A lone tyrosine supplied the only aromatic ring in a mostly helical patch of charged, polar and aliphatic side chains. The patch belonged to the target, tRNA1(Val) (adenine(37)-N6)-methyltransferase from a Saprospiraceae bacterium.

Target sequence: MTPVFKFKKFDVRQEKSAMKVNTDSVLLGSWVEVSDSQKILDIGTGTGLIALMMAQRNETAIIHAVEIDKDAYKEARDNFAQADWCDRLEAFHAPIQTFENGLAPYDFIICNPPFFTGGTLSENQNRSSVRHTVKLPNNELLRSARRLLSKDGRFAVVLPYLEGLRFIEMAKIYGFCLRRQANIYPRADKGINRLLIEFGLHECESVDLTDIIIYQSEASREYTEAYKKLTRAFYLKH

Starting 73-residue minibinder: MSIAAFLTSQGDYKAIAAEIQNLSDEQLEELIKELEEEQEEEGADPDDDDDDDADFDFLMEIAFSIREIRRGQ

Predicted starting complex, target first:
């Protein structure tokens, strides 16, 4: 990974954060419907990538980003300071479970949560740390999002397929209602590997369900036109 | 209902969640007790790449969440 990832309208320094620029974050940040949002929260912001994407896509919203890792928080803050939208972006060093800053409730909350499974350890395996191998439990994330979300707000996540299915059912316990879901296929002939999920707090008659296929084929590594169109505002060569 | 019955008869997280939500308070406490005992036998390690543990964690999380919500009402 390069120390700086370049997008069309901003750059992301990624030397400090454990979560580098990745397809899941760009998919989520491109897919969410945020044009009407006024207060947006990015939980576990890492490099600040999703928050920067929100600032690019929405010209007026205040965007807050929360990160528990001190070094990642500092990197996100620095990335925000270099962006054209720095006046609307603010990073906070805090655990989401206790986060408050007087601006809640938010009308849109976004999260790409970590997916540690223990079998794939970080490059710092010799220092093996609980913070590197422990993810925020789903109920903690859902409780925190429920606390911070406005009555008419939306909450969106990206998750591996099976974890996403479990998360959808957990979310119902906290009063979330599924509104939109995108099934992410690496190729048309493969199974779903990720879900993009958007919840609200009001029941709706039907779920907006779509499929997104990333690659045309494994051999060519060519992106589909649909994926390129979705991410065109961000990736340099889309 | 036993843990094994939940894991083998469902395969569908929606159905599992619905079954747990239909448990009485007494049945829910019994399920939680069984889950805690099962976790201790399997050496309750922190998160690894074992997907069977992820389904077990789902049962724990949803059962605890339902109990917590019921106690707060």
């Amino acid at each position: 990974m390069t120390p700086v990832f370049k997008f069309k309208k901003f750059d992301v320094r990624q030397e400090k954060s454990a979560m580098k620029v990745n397809t899941d974050s760009v998919l989520l940040g491109s897919w969410v419907e945020v044009s009407d949002s006024q207060k947006i929260l990015d939980i576990g912001t890492g490099t600040g990538l999703i928050a920067l994407m929100m600032a690019q896509r929405n010209e007026t919203a205040i965007i807050h980003a929360v990160e528990i890792d001190k070094d990642a928080y500092k990197e996100a803050r620095d990335n925000f300071a270099q962006a054209d939208w720095c006046d609307r972006l603010e990073a906070f060093h805090a655990p989401i479970q206790t986060f408050e800053n007087g601006l809640a409730p938010y009308d849109f909350i976004i999260c790409n949560p970590p997916f540690f499974t223990g079998g794939t350890l970080s490059e710092n395996q010799n220092r093996s740390s609980v913070r590197h191998t422990v993810k925020l439990p789903n109920n903690e994330l859902l409780r925190s999002a429920r606390r911070l979300l406005s009555k008419d707000g939306r909450f969106a996540v990206v998750l591996p397929y099976l974890e996403g299915l479990r998360f959808i059912e957990m979310a119902k316990i906290y009063g979330f209602c599924l509104r939109r879901q995108a099934n992410i296929y690496p190729r048309a002939d493969k199974g779903i590997n990720r879900l993009l999920i958007e919840f609200g707090l009001h029941e709706c008659e039907s779920v907006d369900l779509t499929d997104i296929i990333i690659y045309q084929s494994e051999a060519s590594r060519e992106y589909t036109e649909a994926y390129k169109k979705l991410t065109r505002a961000f990736y340099l060569k889309h | 209902m036993s843990i094994a019955a939940f894991l083998t008869s469902q395969g569908d997280y929606k159905a599992i969640a619905a079954e747990i939500q239909n448990l009485s308070d007494e049945q829910l406490e019994e399920l939680i007790k069984e889950l805690e005992e099962e976790q201790e036998e399997e050496g309750a390690d922190p998160d690894d790449d074992d997907d069977d543990d992820a389904d077990f964690d789902f049962l724990m999380e949803i059962a605890f969440s339902i109990r917590e919500i019921r106690r707060g009402q």

The structures and binding effects described here, however plausible, were all computed rather than measured. Each trial edited the best design so far, called the parent sequence.

The first trial made D47E and D48E in an acidic binder loop. The starting design had no reliable placement on the target, so its residues had no assignable partners. The edits were predicted to leave the binder about equally potent. The placement stayed uncertain, and the slightly longer acids were not kept.

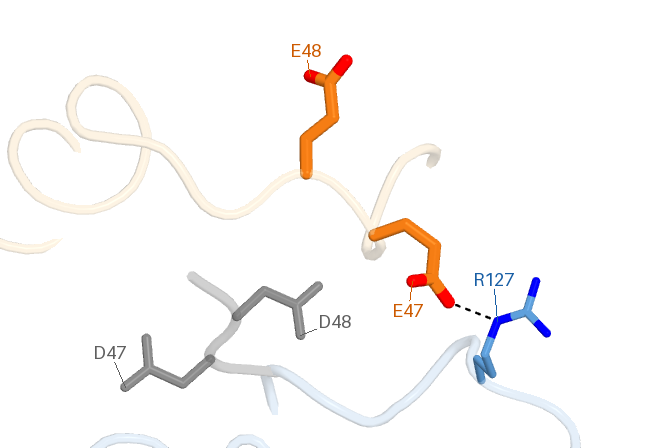
D47E and D48E near target R127, with the old binder laid onto the new pose, old side chains in gray, new ones in orange and target residues in blue. Each close-up shows one of several predicted models, with close polar atoms joined by dashes; the text counts only contacts that most of the models share.

Trial 2 combined K14Y in binder helix 2, D49Q in the loop, and A54Q and I69L in helix 4, all at positions without known partners. This form was predicted to grip the target less tightly. It gave no trustworthy pose to explain the loss and was dropped.

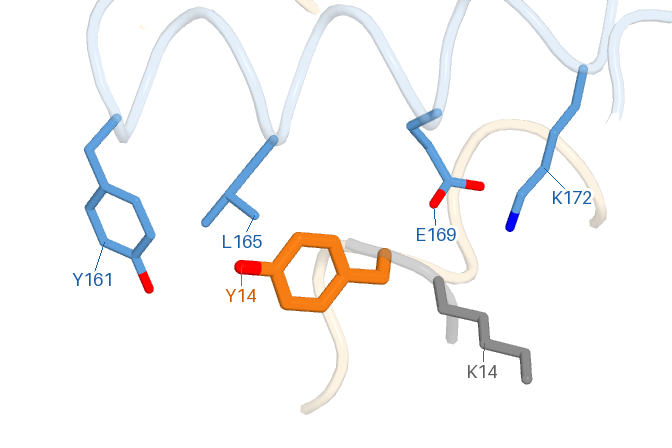
K14Y with target Y161, L165, E169 and K172.

Trial 3 put two β-branched residues into the still unplaced helix 4, through F58I and S65V. The binder bearing them was expected to engage less tightly than the parent sequence. Such residues favor helices only modestly, but without a settled pose that explanation was a guess. Neither edit stayed.

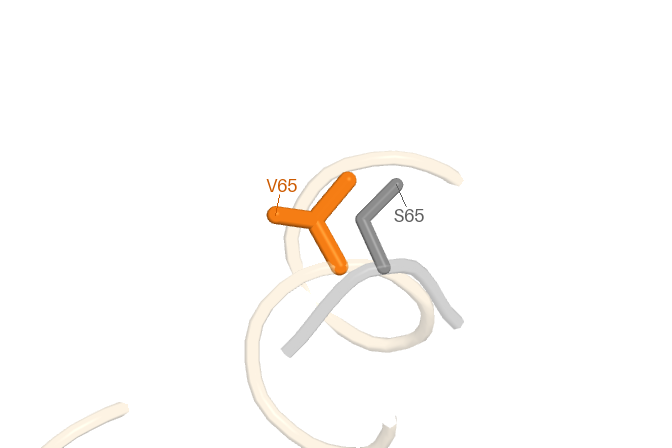
S65V, with the old binder laid onto the new pose and no target residue close enough to draw.

Trial 4 made E61L, I62V and E68Y on the same helix, again with no earlier contacts to go by. The predictions made this binder less potent. Trading two acids for hydrophobic residues yielded no defined interface, and the starting design remained the parent sequence.

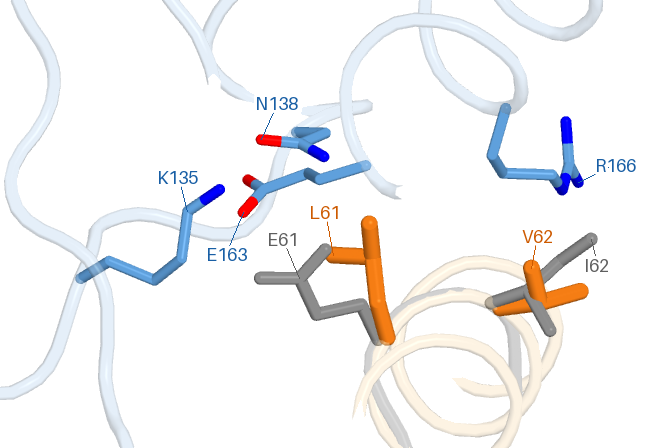
E61L and I62V near target K135, N138, E163 and R166, with the old binder laid onto the new pose.

Trial 5 introduced A44R in the loop and E61Q and F64Q in helix 4, where no partners could yet be assigned. This form was predicted to grip more tightly and became the parent sequence. A credible pose appeared, with binder Q61 against target M170, while R44 and Q64 made no lasting contact. A neutral amide may have suited the methionine's surroundings better than a carboxylate, although the three edits could not be separated.

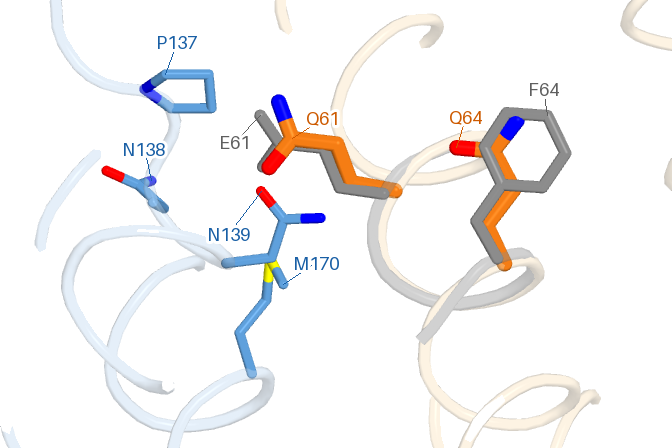
E61Q and F64Q with target P137, N138, N139 and M170.

Trial 6 made D51E, I62S and E68D in helix 4. Binder D51 had no regular partner, I62 lay against target I173, and E68 formed a salt bridge with target R143. The variant was modelled as engaging less tightly than the parent sequence and was discarded. Its pose became uncertain again, perhaps because shortening two contacting side chains at once was too much for this interface.

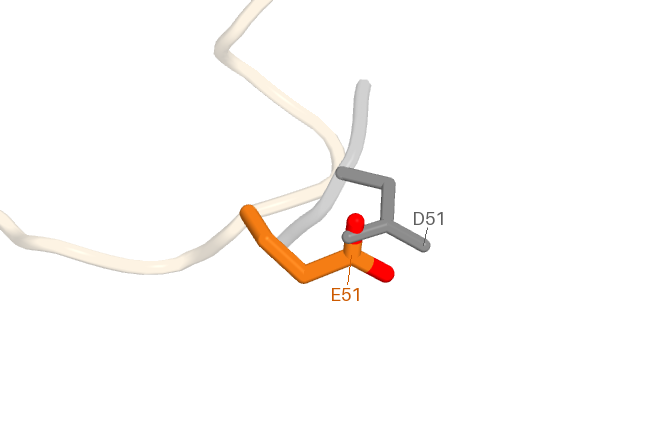
D51E, with the variant laid onto the earlier design's pose and no target residue close enough to draw.

Trial 7 tested D55L alone, replacing a helix 4 aspartate that paired with target R166. The edit was predicted to render the binder less potent. The leucine found no stable contact, so this design had apparently given up a salt bridge for nothing. The aspartate stayed.

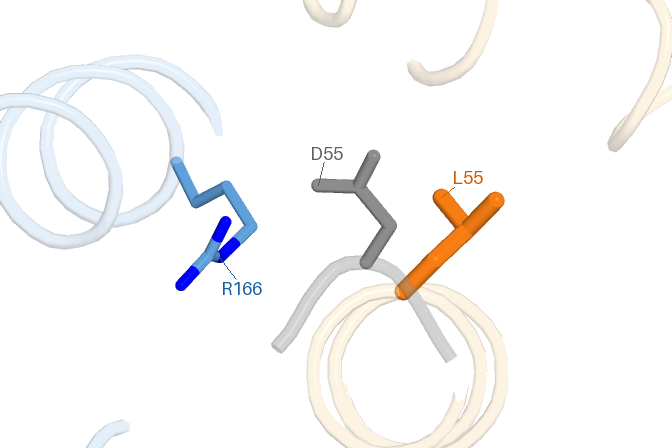
D55L with target R166.

Trial 8 paired D57R and S65A in helix 4. Binder D57 had no steady partner, whereas S65 touched target Y174 and hydrogen-bonded to it. This form was computed to grip more tightly, and both edits were carried forward. R57 stayed out of contact, but A65 nestled against target I173 and Y174. Binder E68 now hydrogen-bonded to the tyrosine, and I62 reached target E169. A small, helix-favoring methyl group plausibly suited this nonpolar spot, though R57 may have contributed indirectly.

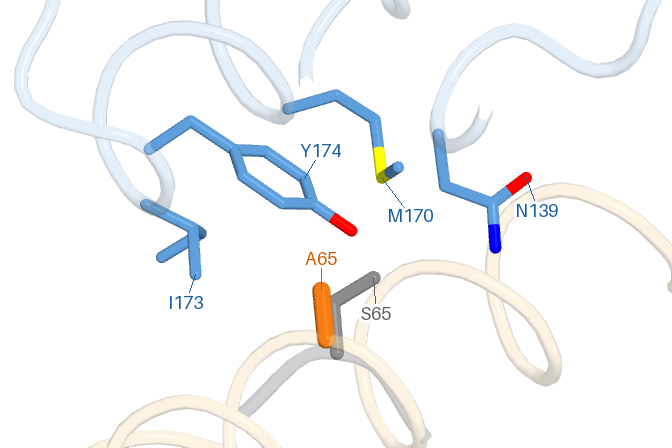
S65A with target N139, M170, I173 and Y174.

Trial 9 combined Y13P in helix 2 with D51E, I66V and E68D in helix 4. Binder Y13 had rested on target L165 and R166, hydrogen-bonding to the latter, and D51 had been free. I66 had touched target I173, and E68 had held target R143 and Y174. The resulting binder was predicted to engage more tightly and became the parent sequence.

The pose shifted. P13 lay against target R166 and E169, V66 and D68 kept their predecessors' partners, and E51 had none. Binder F58 and I62 left target E169, while Q61 gained contact with target P137 and N139 and a hydrogen bond to the N138 backbone. This reseating may have mattered more than any one side chain.

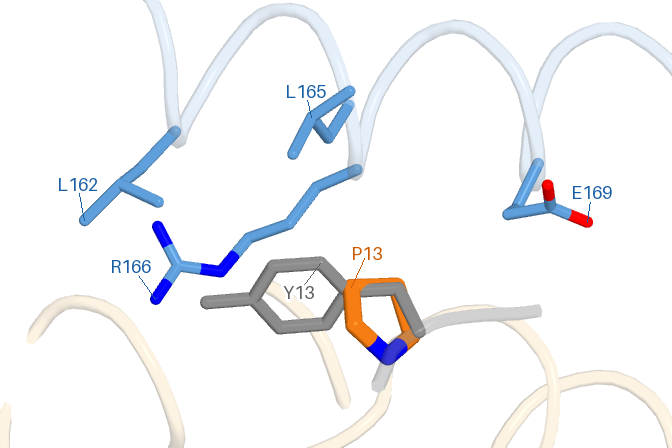
Y13P with target L162, L165, R166 and E169.

Trial 10 changed helix 2 through P13Y, K14M and Q21M. Binder P13 had contacted target R166 and E169, K14 had contacted E169, and Q21 had contacted I173. The edits were predicted to make the binder far less potent and were dropped. Yet all those contacts survived, and Y13 regained target L165 and its hydrogen bond to R166. The contacts did not explain the loss, although removing a positive charge beside target E169 may have played a part.

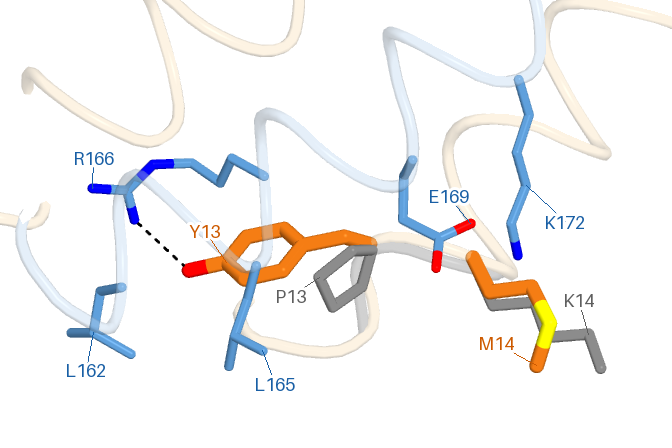
P13Y and K14M with target L162, L165, R166, E169 and K172.

Trial 11 made P13K, K14E, V66L and I69Y. The first two positions had covered target R166 and E169, while binder V66 touched target I173 and I69 touched both I173 and Y174. This form was expected to grip far less tightly and was set aside. No dependable pose remained. The edits could have placed lysine by an arginine and glutamate by a glutamate while crowding the hydrophobic patch, but no single cause was isolated.

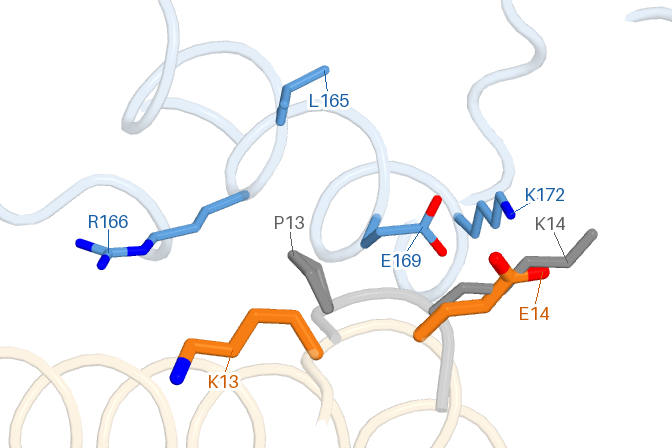
P13K and K14E with target L165, R166, E169 and K172.

Trial 12 brought together P13F, A54G, I62T and I69V. On the target, P13 had met R166 and E169, A54 had grazed R166, I62 had covered M170 and I173, and I69 had covered I173 and Y174. The variant was predicted to engage about as tightly as the parent sequence, which was retained. In a shifted pose, F13 lay on target L165 and R166, T62 kept only I173, and G54 and V69 preserved the earlier contacts. Binder F58 gained target E169 and D68 packed against R143, so gains and losses may have cancelled.

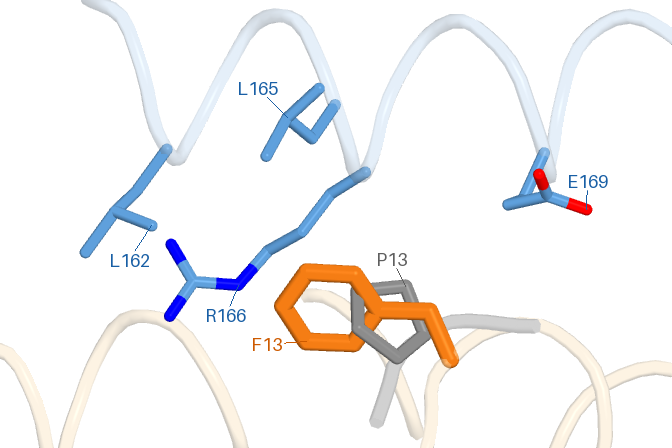
P13F with target L162, L165, R166 and E169.

Trial 13 made K14R, D55E, I62V and D68P. Binder K14 had touched target E169, D55 had paired with R166, I62 had rested on M170 and I173, and D68 had held R143 and Y174. The set was computed to render the binder far less potent and was rejected.

V62 kept its partners, and R14 kept E169 but approached the like charge of target K172. E55 only brushed R166, and P68 lost both polar links. As the pose moved, binder P13 left target E169 and Q61 left P137 and N138. Proline within helix 4 was a likely culprit, since it removed a carboxylate and a backbone hydrogen-bond donor, but the other edits could have shared the blame.

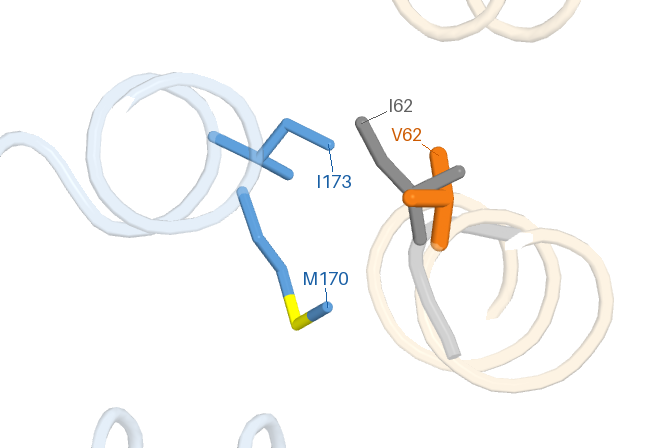
I62V with target M170 and I173.

Trial 14 tested I62S alone, replacing the isoleucine that lay on target M170 and I173. The I62S form was predicted to grip more tightly and became the parent sequence. Serine scarcely reached either residue, while binder D47 gained a hydrogen bond to the target K135 backbone. Less bulk may have let the helix settle more comfortably. The same edit had been part of the setback in trial 6, so its value probably depended on the surrounding sequence and pose.

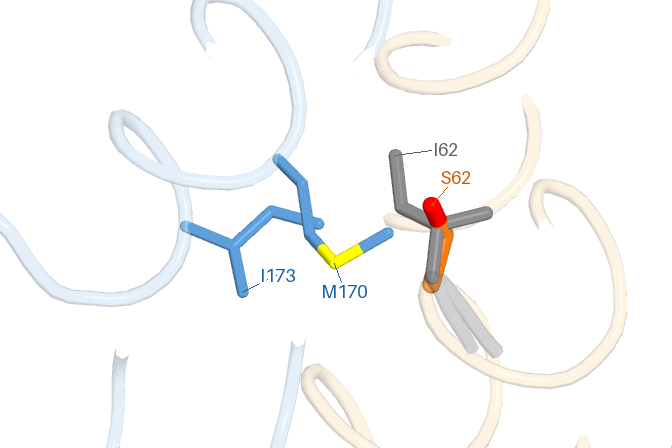
I62S with target M170 and I173.

Trial 15 combined A17V in helix 2, K33A in helix 3, D49P in the loop and D55L in helix 4. Binder A17 had only grazed target E169, K33 and D49 had no steady partners, and D55 had paired with target R166. The binder bearing these edits was modelled as engaging more tightly than the parent sequence, and all four were kept.

V17 packed against target E169 and I173, plausibly filling space that alanine had left. A33 and P49 made no lasting contact, L55 barely reached R166, and the D47 hydrogen bond disappeared. In this design binder E51 paired with target R166, which may explain why D55L was tolerable here but costly in trial 7, when position 51 held the shorter aspartate.

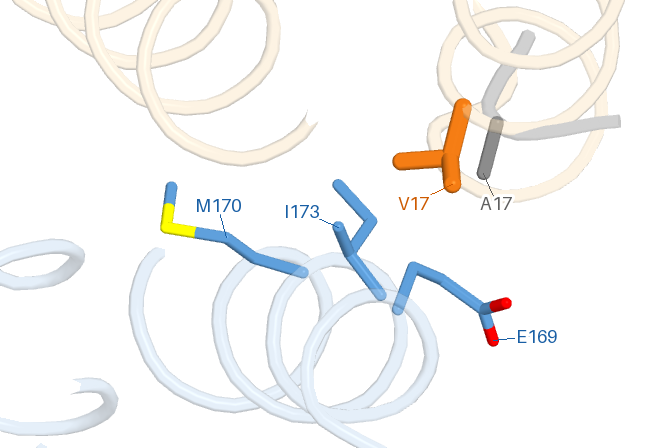
A17V with target E169, M170 and I173.

That design was the best overall, with a confidently modelled interface and far stronger predicted binding than the start.

Final sequence: MSIAAFLTSQGDPKAIVAEIQNLSDEQLEELIAELEEEQEEEGRDPDDPDEDDALFRFLMQSAQAVRDIRRGQ

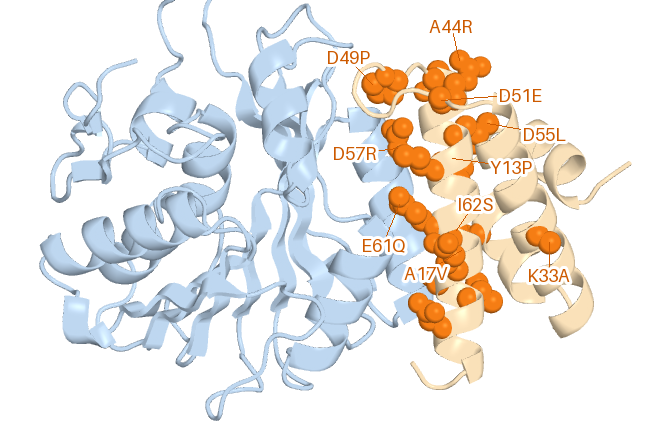
The whole final complex, with the target in pale blue, the binder in pale orange and side chains that differ from the start as orange spheres.

The predictions favored a binder that covered target I173 and Y174 with small or aliphatic side chains. Binder A65 and I69 touched both, while V17, Q21 and V66 surrounded I173. Along the same target helix, binder F58 lay on R166 and M170, P13 on R166 and E169, and K14 on E169. Position 62 did best with a small serine once the pose was established.

Around that core, the models favored neutral amides and well-placed acids. Binder Q61 packed against target P137, N139 and M170 and hydrogen-bonded to the N138 backbone, and Q64 hydrogen-bonded to N139. Binder E51 and D68 paired with target R166 and R143, respectively, although D68 also sat near the like charge of E140.

The clearest thing to avoid was leaving target R166 without an acidic partner. Proline at binder position 68, replacement of K14 and extra bulk at 66 and 69 also appeared in designs with much weaker predicted binding, though always alongside other edits.